# Reading a nanobody interface on a DUF2185 protein

The surface that this nanobody covers is a patchwork of strand, loop and helix, with aliphatic, aromatic and acidic side chains lying close together. It belongs to the target, a DUF2185 domain-containing protein from Sphingobium terrigena.

Target sequence: MSWIFDQAPNVACIADRSIMDGRPVLTVAHYEDDHSWAFLDGSLFDPADALVVAMSEVVDRHPDLAEVADLPSGWSATRIAKGQPWLRLKDE

Starting nanobody (VHH) sequence: EVQLVESGGGLVQAGGSLRLSCVASGIGASVIFMAWYRQPPGNERDWVATIFRRSTSYADSVKGRFTVSRDNAKNTLYLQMNSLEPEDTATYYCWDKLQDIWGQGTLVTVSS

The predicted pose of the binder on its target:
Amino acid sequence: MSWIFDQAPNVACIADRSIMDGRPVLTVAHYEDDHSWAFLDGSLFDPADALVVAMSEVVDRHPDLAEVADLPSGWSATRIAKGQPWLRLKDE
Amino acid sequence: EVQLVESGGGLVQAGGSLRLSCVASGIGASVIFMAWYRQPPGNERDWVATIFRRSTSYADSVKGRFTVSRDNAKNTLYLQMNSLEPEDTATYYCWDKLQDIWGQGTLVTVSS
């Protein structure tokens, strides 16, 4: 599978600890100001528990993220569960 | 390269207030994912607060007394410290978590 995200595999992103521990990604943000990505489990976000990891560490664990690789900067995507459709919303 | 400079430290009586600033400068500077740590004399650095965009988290020992905020236009992170206690005496550091860069620190001394 080729790499299809706009950030290189070794570029840092923000991830909830839980998704690195195997919980599904339910919220994805692609930030306009720095083009960074955040991959979240959909719960109330606690920045003290968030990790800074390489893009590949998240995407390799969660290959279904390919479904949102085309999410434009300044947008978020949410779903109610793994395997369900993503709802995309423009931030701001 | 990005640099962080803390300011606003000083001597204050117990029960008083101080506001610390952390100014980020240089190409690519931002204050999006930042933390405050403090190092009491003779001790290790302790986590105080973290901010990512609009989300914040605080150590239990400062919750309700300290508030972190930022001004994106000035690339400045703030720590408002109220109801200061002598155990808050420490050098306070800001940390850019995305770039792994620390400031030089600003000393806060709280007298009884």

Every complex described here is a computed model, and every outcome is a prediction drawn from those models rather than a measurement. Residues are numbered sequentially along each chain, not by an antibody scheme.

At the start, the target's strand residues I14 and V52 lie under the binder's F33 in CDR1 and L98 in CDR3. CDR2 also reaches I14, and spreads across the target's Y31, the loop residues D33, D34, F45 and D46, and the helical P47. The binder's framework residue W47 rests on the target's A48.

## Round 1: S55W

The binder's S55, in CDR2, lies against the target's F45 and P47. What happens when this small polar residue becomes tryptophan?

Predicted binding is much stronger, and S55W is carried forward. W55 keeps the same partners, while the binder's F33 gains contact with the target's P47 and A50. The broad indole probably covers the phenylalanine and proline rings far more fully than serine can.

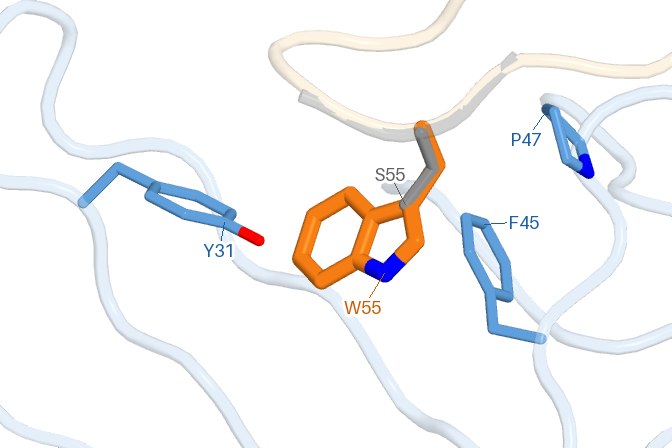
S55W beside target residues Y31, F45 and P47, with the old side chain in gray, the new one in orange and the target's residues in blue. Here and below, any dashes link polar atoms that lie close in one sampled model; only those that persist from model to model count as bonds in the text.

## Round 2: F52I

Also in CDR2, the binder's F52 sits among the target's I14, Y31 and F45. How does isoleucine, another hydrophobic residue, fare in its place?

The variant ranks far lower than the best design so far and is set aside. The modelling finds no reliable arrangement for the complex, so there are no new contacts to read. A side chain that branches next to the backbone may fit poorly in a space suited to a flat ring.

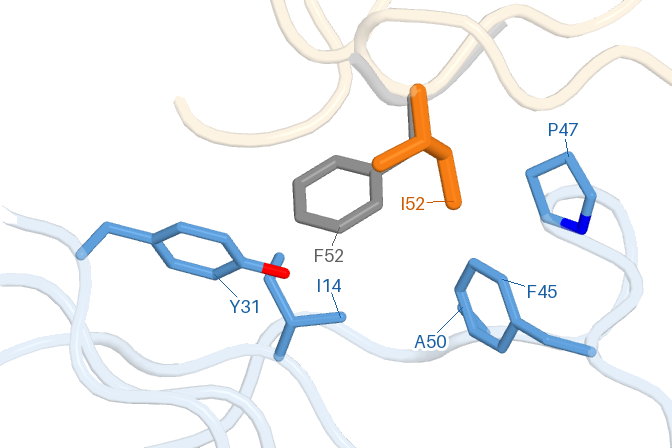
F52I laid onto the earlier design's pose, with target residues I14, Y31, F45, P47 and A50.

## Round 3: F52L

Leucine branches one carbon farther out. What does it do in place of the binder's F52, against the target's I14, Y31 and F45?

The edit is predicted to impair binding, so phenylalanine stays. L52 holds on to the target's F45 but loses I14 and Y31, and the binder's F33 slips off the target's P47. Leucine seems easier to accommodate than isoleucine, yet unable to fill the site as a ring does.

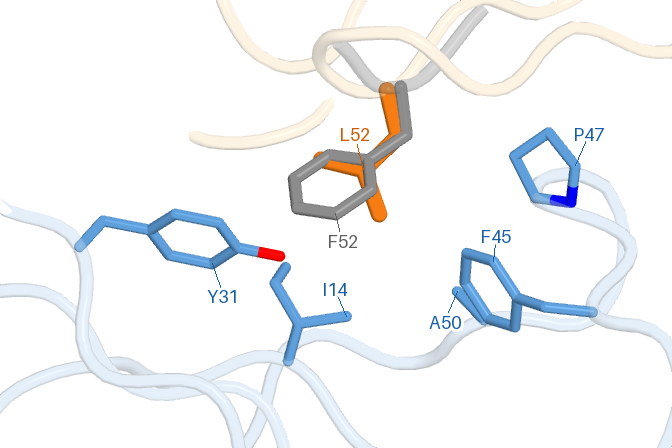
F52L among target residues I14, Y31, F45, P47 and A50.

## Round 4: T56S

The binder's T56, in CDR2, only grazes the target's P47. Does it matter if serine replaces it, keeping the hydroxyl and dropping the methyl group?

Predicted binding is essentially unchanged, and the edit is not adopted. S56 brushes P47 just as lightly, which suggests that the methyl group contributes little to the interface.

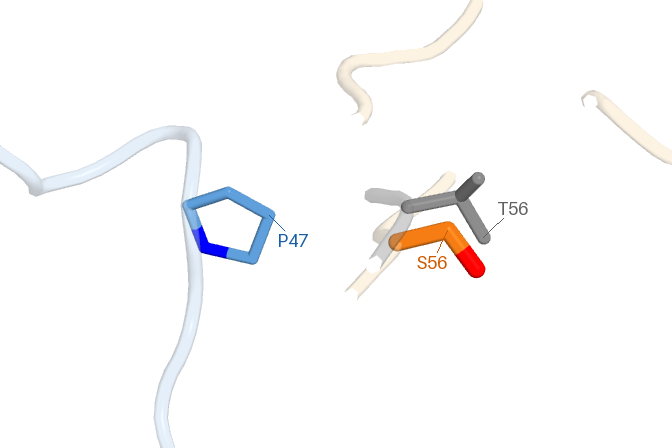
T56S next to the target's P47.

## Round 5: S57M

The binder's S57, in CDR2, hydrogen-bonds to the target's D46 and rests against P47. What follows from putting a long, flexible methionine here?

This design is predicted to bind much worse, and serine is retained. No trustworthy binding geometry emerges. Methionine has no hydroxyl to offer the aspartate, so the likely cost is a lost hydrogen bond, perhaps compounded by crowding.

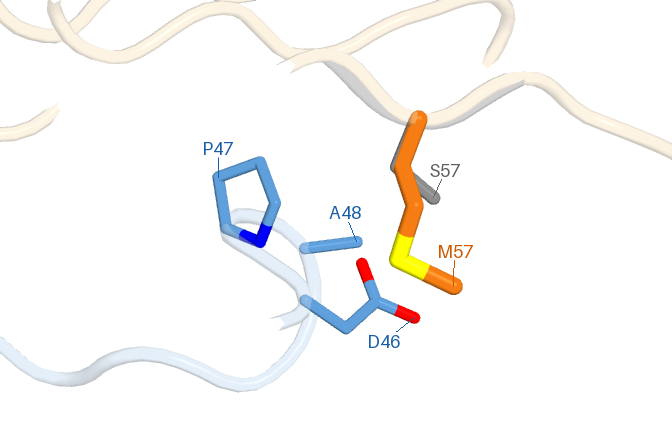
S57M superimposed on the earlier design's pose, with target residues D46, P47 and A48.

## Round 6: F52L/Q99K

The binder's F52 contacts the target's I14, Y31 and F45, whereas its Q99, in CDR3, has no lasting contact with the target. How does leucine at 52 perform when paired with a positively charged lysine at 99?

The pair ranks lower, and neither edit is kept. L52 touches I14 and F45 but not Y31, and K99 finds no steady partner. Since F52L alone also ranks lower, the missing ring is the probable cause, with no sign that the lysine compensates.

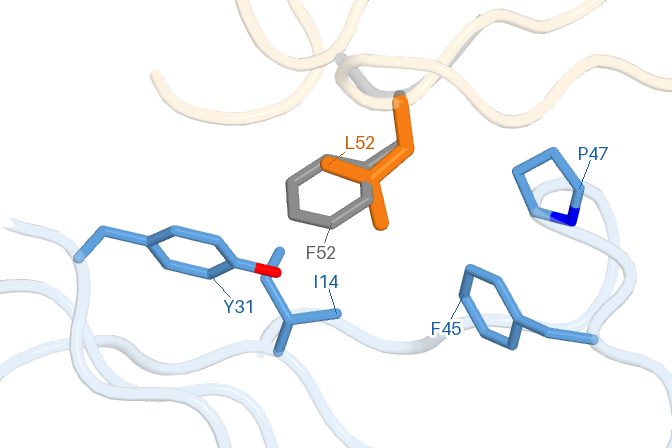
F52L with target residues I14, Y31, F45 and P47.

## Round 7: T56V/L98W

In the best design so far, the binder's T56 skims the target's P47, and its L98, in CDR3, leans on the target's V52. What comes of valine at 56 together with tryptophan at 98?

The combination is predicted to stabilize the complex, and both edits are carried forward. W98 spreads over the target's strand residues A12, C13, I14 and S36. V56 still hardly reaches P47, and the binder's F33 loses its contact with that proline. The indole's wider coverage is the likelier source of the gain, although neither edit is tested alone.

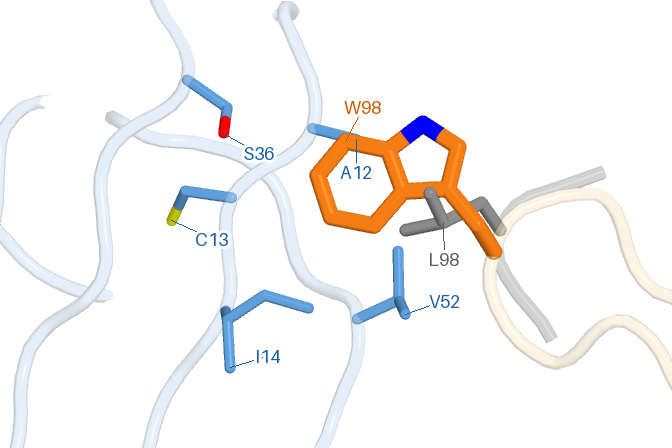
L98W with target residues A12, C13, I14, S36 and V52.

## Round 8: W55S/K97M

The binder's W55 covers the target's F45 and P47, while its K97, in CDR3, makes only glancing contact with the target's V52. What if 55 returns to serine as 97 becomes methionine?

Predicted binding is far weaker, and both edits are discarded. The nanobody cannot be placed on the target with any certainty. Round 1 makes the loss of tryptophan a plausible explanation, but a contribution from K97M cannot be excluded.

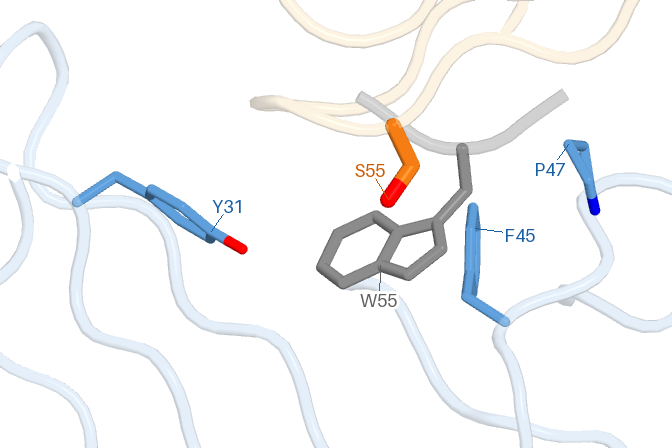
W55S with target residues Y31, F45 and P47.

## Round 9: R53W

The binder's R53, in CDR2, lies along the target's Y31 and forms salt bridges with D33 and D34. How does tryptophan suit this partly aromatic, partly acidic spot?

It is predicted to destabilize the complex severely, so arginine remains. The variant yields no dependable model of the bound state. An indole could in principle pack against tyrosine, but it is neutral, and the acidic loop probably needs a positive partner.

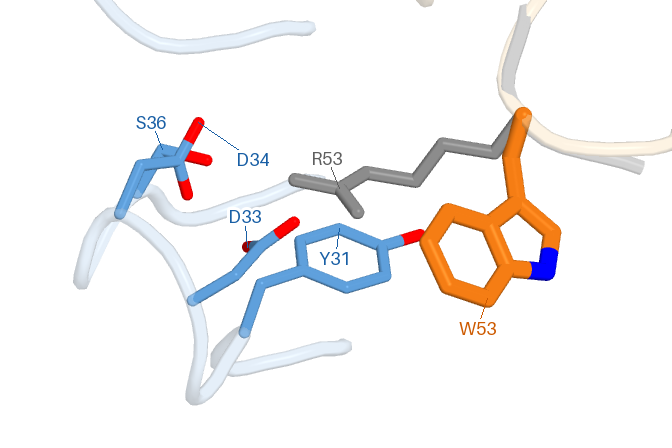
R53W laid onto the earlier design's pose, with target residues Y31, D33, D34 and S36.

## Round 10: S57L

The binder's S57 still offers its hydroxyl to the target's D46 and touches P47. Where does a design rank with leucine here, more compact than methionine?

It ranks far lower and is dropped, again without a convincing docked structure. As with methionine, the likely trouble is nonpolar bulk beside a carboxylate that has lost its hydrogen-bond donor.

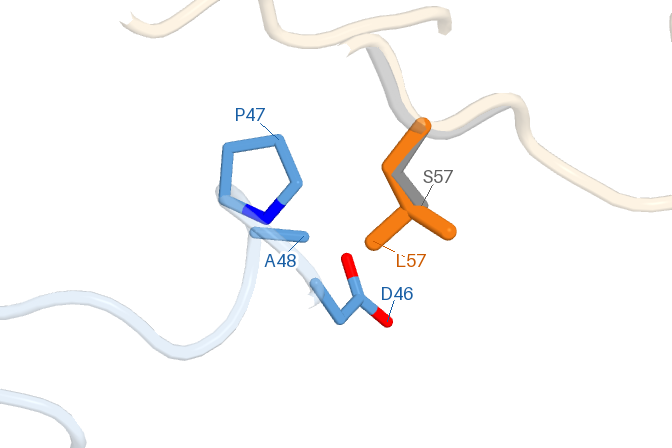
S57L superimposed on the earlier design's pose, with target residues D46, P47 and A48.

## Round 11: F52Y

The binder's F52 now touches the target's I14, Y31, A38 and F45. What is the effect of tyrosine, which adds a hydroxyl to the ring?

The edit is predicted to improve binding and joins the best design so far. Y52 sits against I14 and F45, with no steady contact to Y31 or A38 and no hydrogen bond to the target. The ring that this position appears to prefer is preserved, but the contacts do not explain the gain.

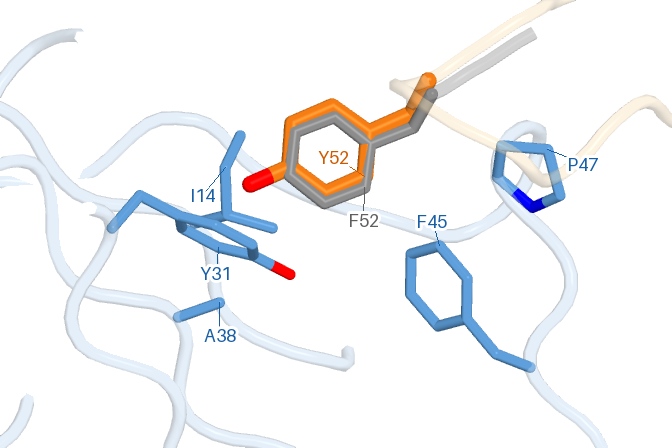
F52Y among target residues I14, Y31, A38, F45 and P47.

## Round 12: R53H

Besides lying on the target's Y31 and pairing with D33 and D34, the binder's R53 now hydrogen-bonds to the target's S36. What changes with histidine, a small polar ring?

The variant is predicted to bind much worse and is not kept. H53 still meets Y31 and forms a hydrogen bond to D34, while the binder's Y52 picks up contact with Y31 and a hydrogen bond to S36. The salt bridges, however, are gone. Histidine is shorter than arginine and mostly neutral, and its hydrogen bonding apparently cannot replace charge pairing.

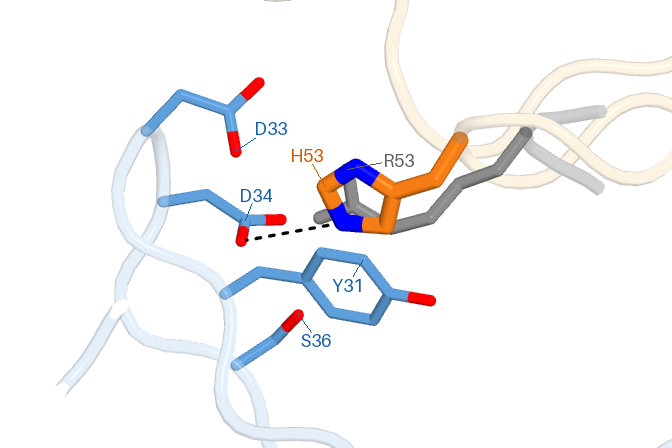
R53H with target residues Y31, D33, D34 and S36.

## Round 13: S57I

How does the complex respond when the binder's S57, hydrogen-bonded to the target's D46 and resting on P47, becomes isoleucine?

Predicted binding is much weaker, so serine stays. I57 packs against the target's P47 and A48, but the hydrogen bond to D46 disappears. Together with methionine and leucine, this suggests that hydrophobic contact here does not repay the loss of the polar one.

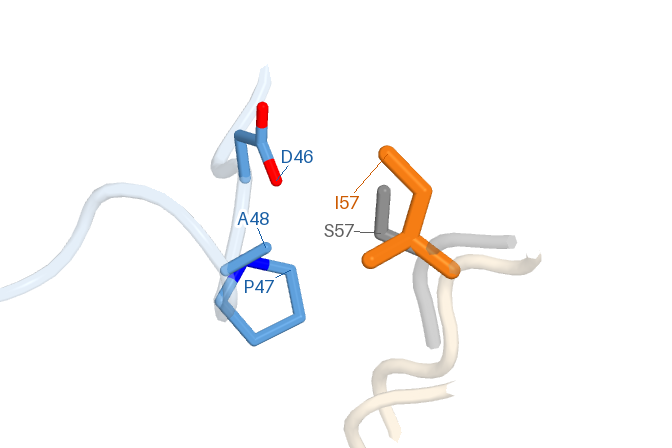
S57I with target residues D46, P47 and A48.

## Round 14: I32R/S57R

The binder's I32, in CDR1, sits at the fringe of the target's D33 and D34, and its S57 engages the target's D46 and P47. What happens with an arginine at each position?

The design ranks lower, and neither edit is carried forward. R32 forms a salt bridge with D34. R57 forms one with D46, lies against D46 and P47, and hydrogen-bonds to the backbone of the target's F45. The binder's F33 also regains P47.

These contacts look favorable and do not account for the result. Stripping water from long charged side chains and fixing them in place may cost more than the new bonds return, but the effect cannot be assigned to either edit.

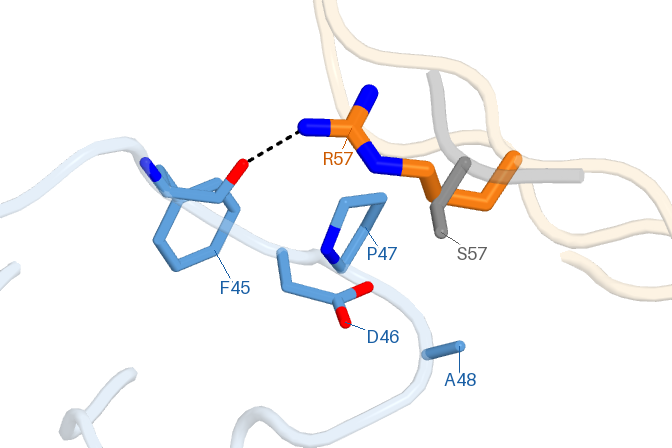
S57R with target residues F45, D46, P47 and A48.

## Round 15: R53A/S57T

The binder's R53 engages the target's Y31, D33, D34 and S36, and its S57 meets the target's D46 and P47. What results from alanine at 53 alongside threonine, which retains a hydroxyl, at 57?

The pair is predicted to impair binding greatly and is set aside, with no well-defined complex to inspect. Alanine cannot form salt bridges, so the outcome is consistent with the other replacements of R53. Whether threonine alone would be tolerated at 57 remains unknown.

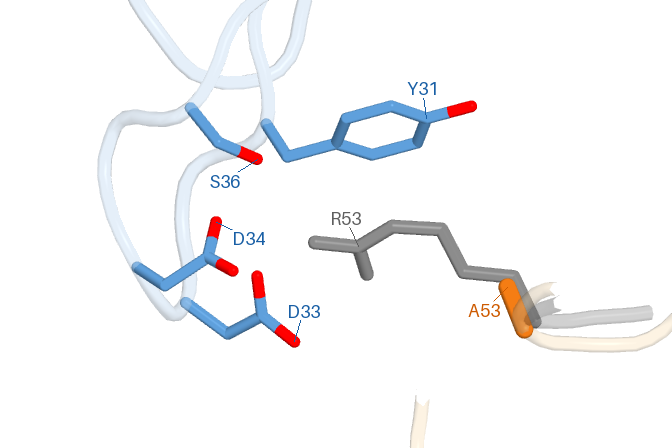
R53A laid onto the earlier design's pose, with target residues Y31, D33, D34 and S36.

## Round 16: F33Y/Y52F

The binder's F33 lies on the target's I14, A50 and V52, and its Y52 on the target's I14 and F45. What if the hydroxyl changes rings, giving tyrosine at 33 and phenylalanine at 52?

Predicted binding is weaker, and the best design so far stands. Y33 keeps I14 and V52, trades A50 for the target's P47, and hydrogen-bonds to that proline's backbone. The binder's F52 touches I14, Y31 and F45. Undoing round 11 may be enough to explain the decline, so the effect of F33Y itself is unresolved.

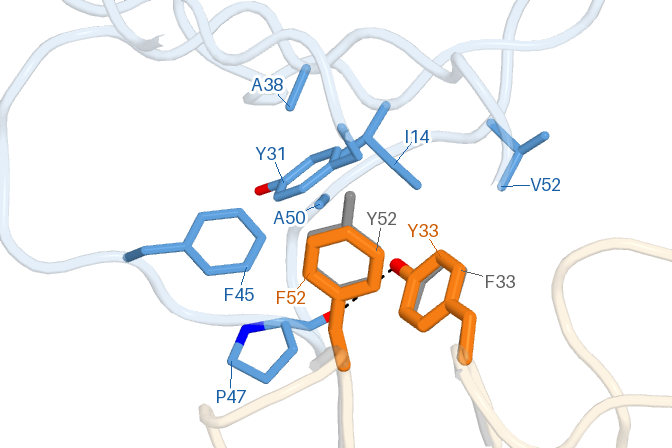
F33Y/Y52F with target residues I14, Y31, A38, F45, P47, A50 and V52.

## The design with F52Y/S55W/T56V/L98W

The best design overall comes from round 11 and carries F52Y/S55W/T56V/L98W. It ranks far higher than the starting nanobody, and its interface is modelled with confidence.

Final sequence: EVQLVESGGGLVQAGGSLRLSCVASGIGASVIFMAWYRQPPGNERDWVATIYRRWVSYADSVKGRFTVSRDNAKNTLYLQMNSLEPEDTATYYCWDKWQDIWGQGTLVTVSS

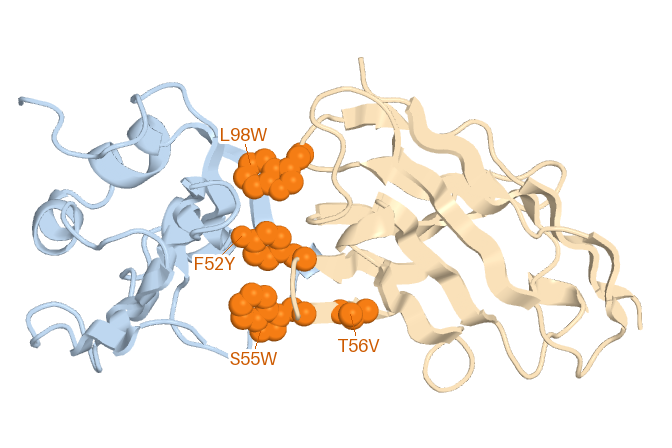
The whole final complex, with the target in pale blue, the binder in pale orange and the side chains changed by F52Y/S55W/T56V/L98W as orange spheres.

## What this target wants from a binder

The predictions favor broad aromatic side chains over the target's nonpolar surface. Tryptophan at binder position 55 covers the target's F45 and P47, and a ring at 52, preferably tyrosine, spans the target's I14 and F45. Tryptophan at 98 lies across the target's A12, C13, I14, S36 and V52, though its predicted benefit is seen only together with T56V. The binder's F33, W47 and T50 complete the packing, but none is varied alone.

At the acidic loops, the predictions favor keeping specific polar partners. These are arginine at binder position 53, with the reach and charge to pair with the target's D33 and D34, and serine at 57, a small hydrogen-bond donor to the target's D46. Binder positions 56 and 99 appear peripheral.

The models disfavor branched aliphatic residues at 52, loss of the indole at 55, neutral replacements at 53 and hydrophobic bulk at 57. They also disfavor the arginine pair at 32 and 57 despite its salt bridges, so added contacts alone are no assurance of stronger predicted binding.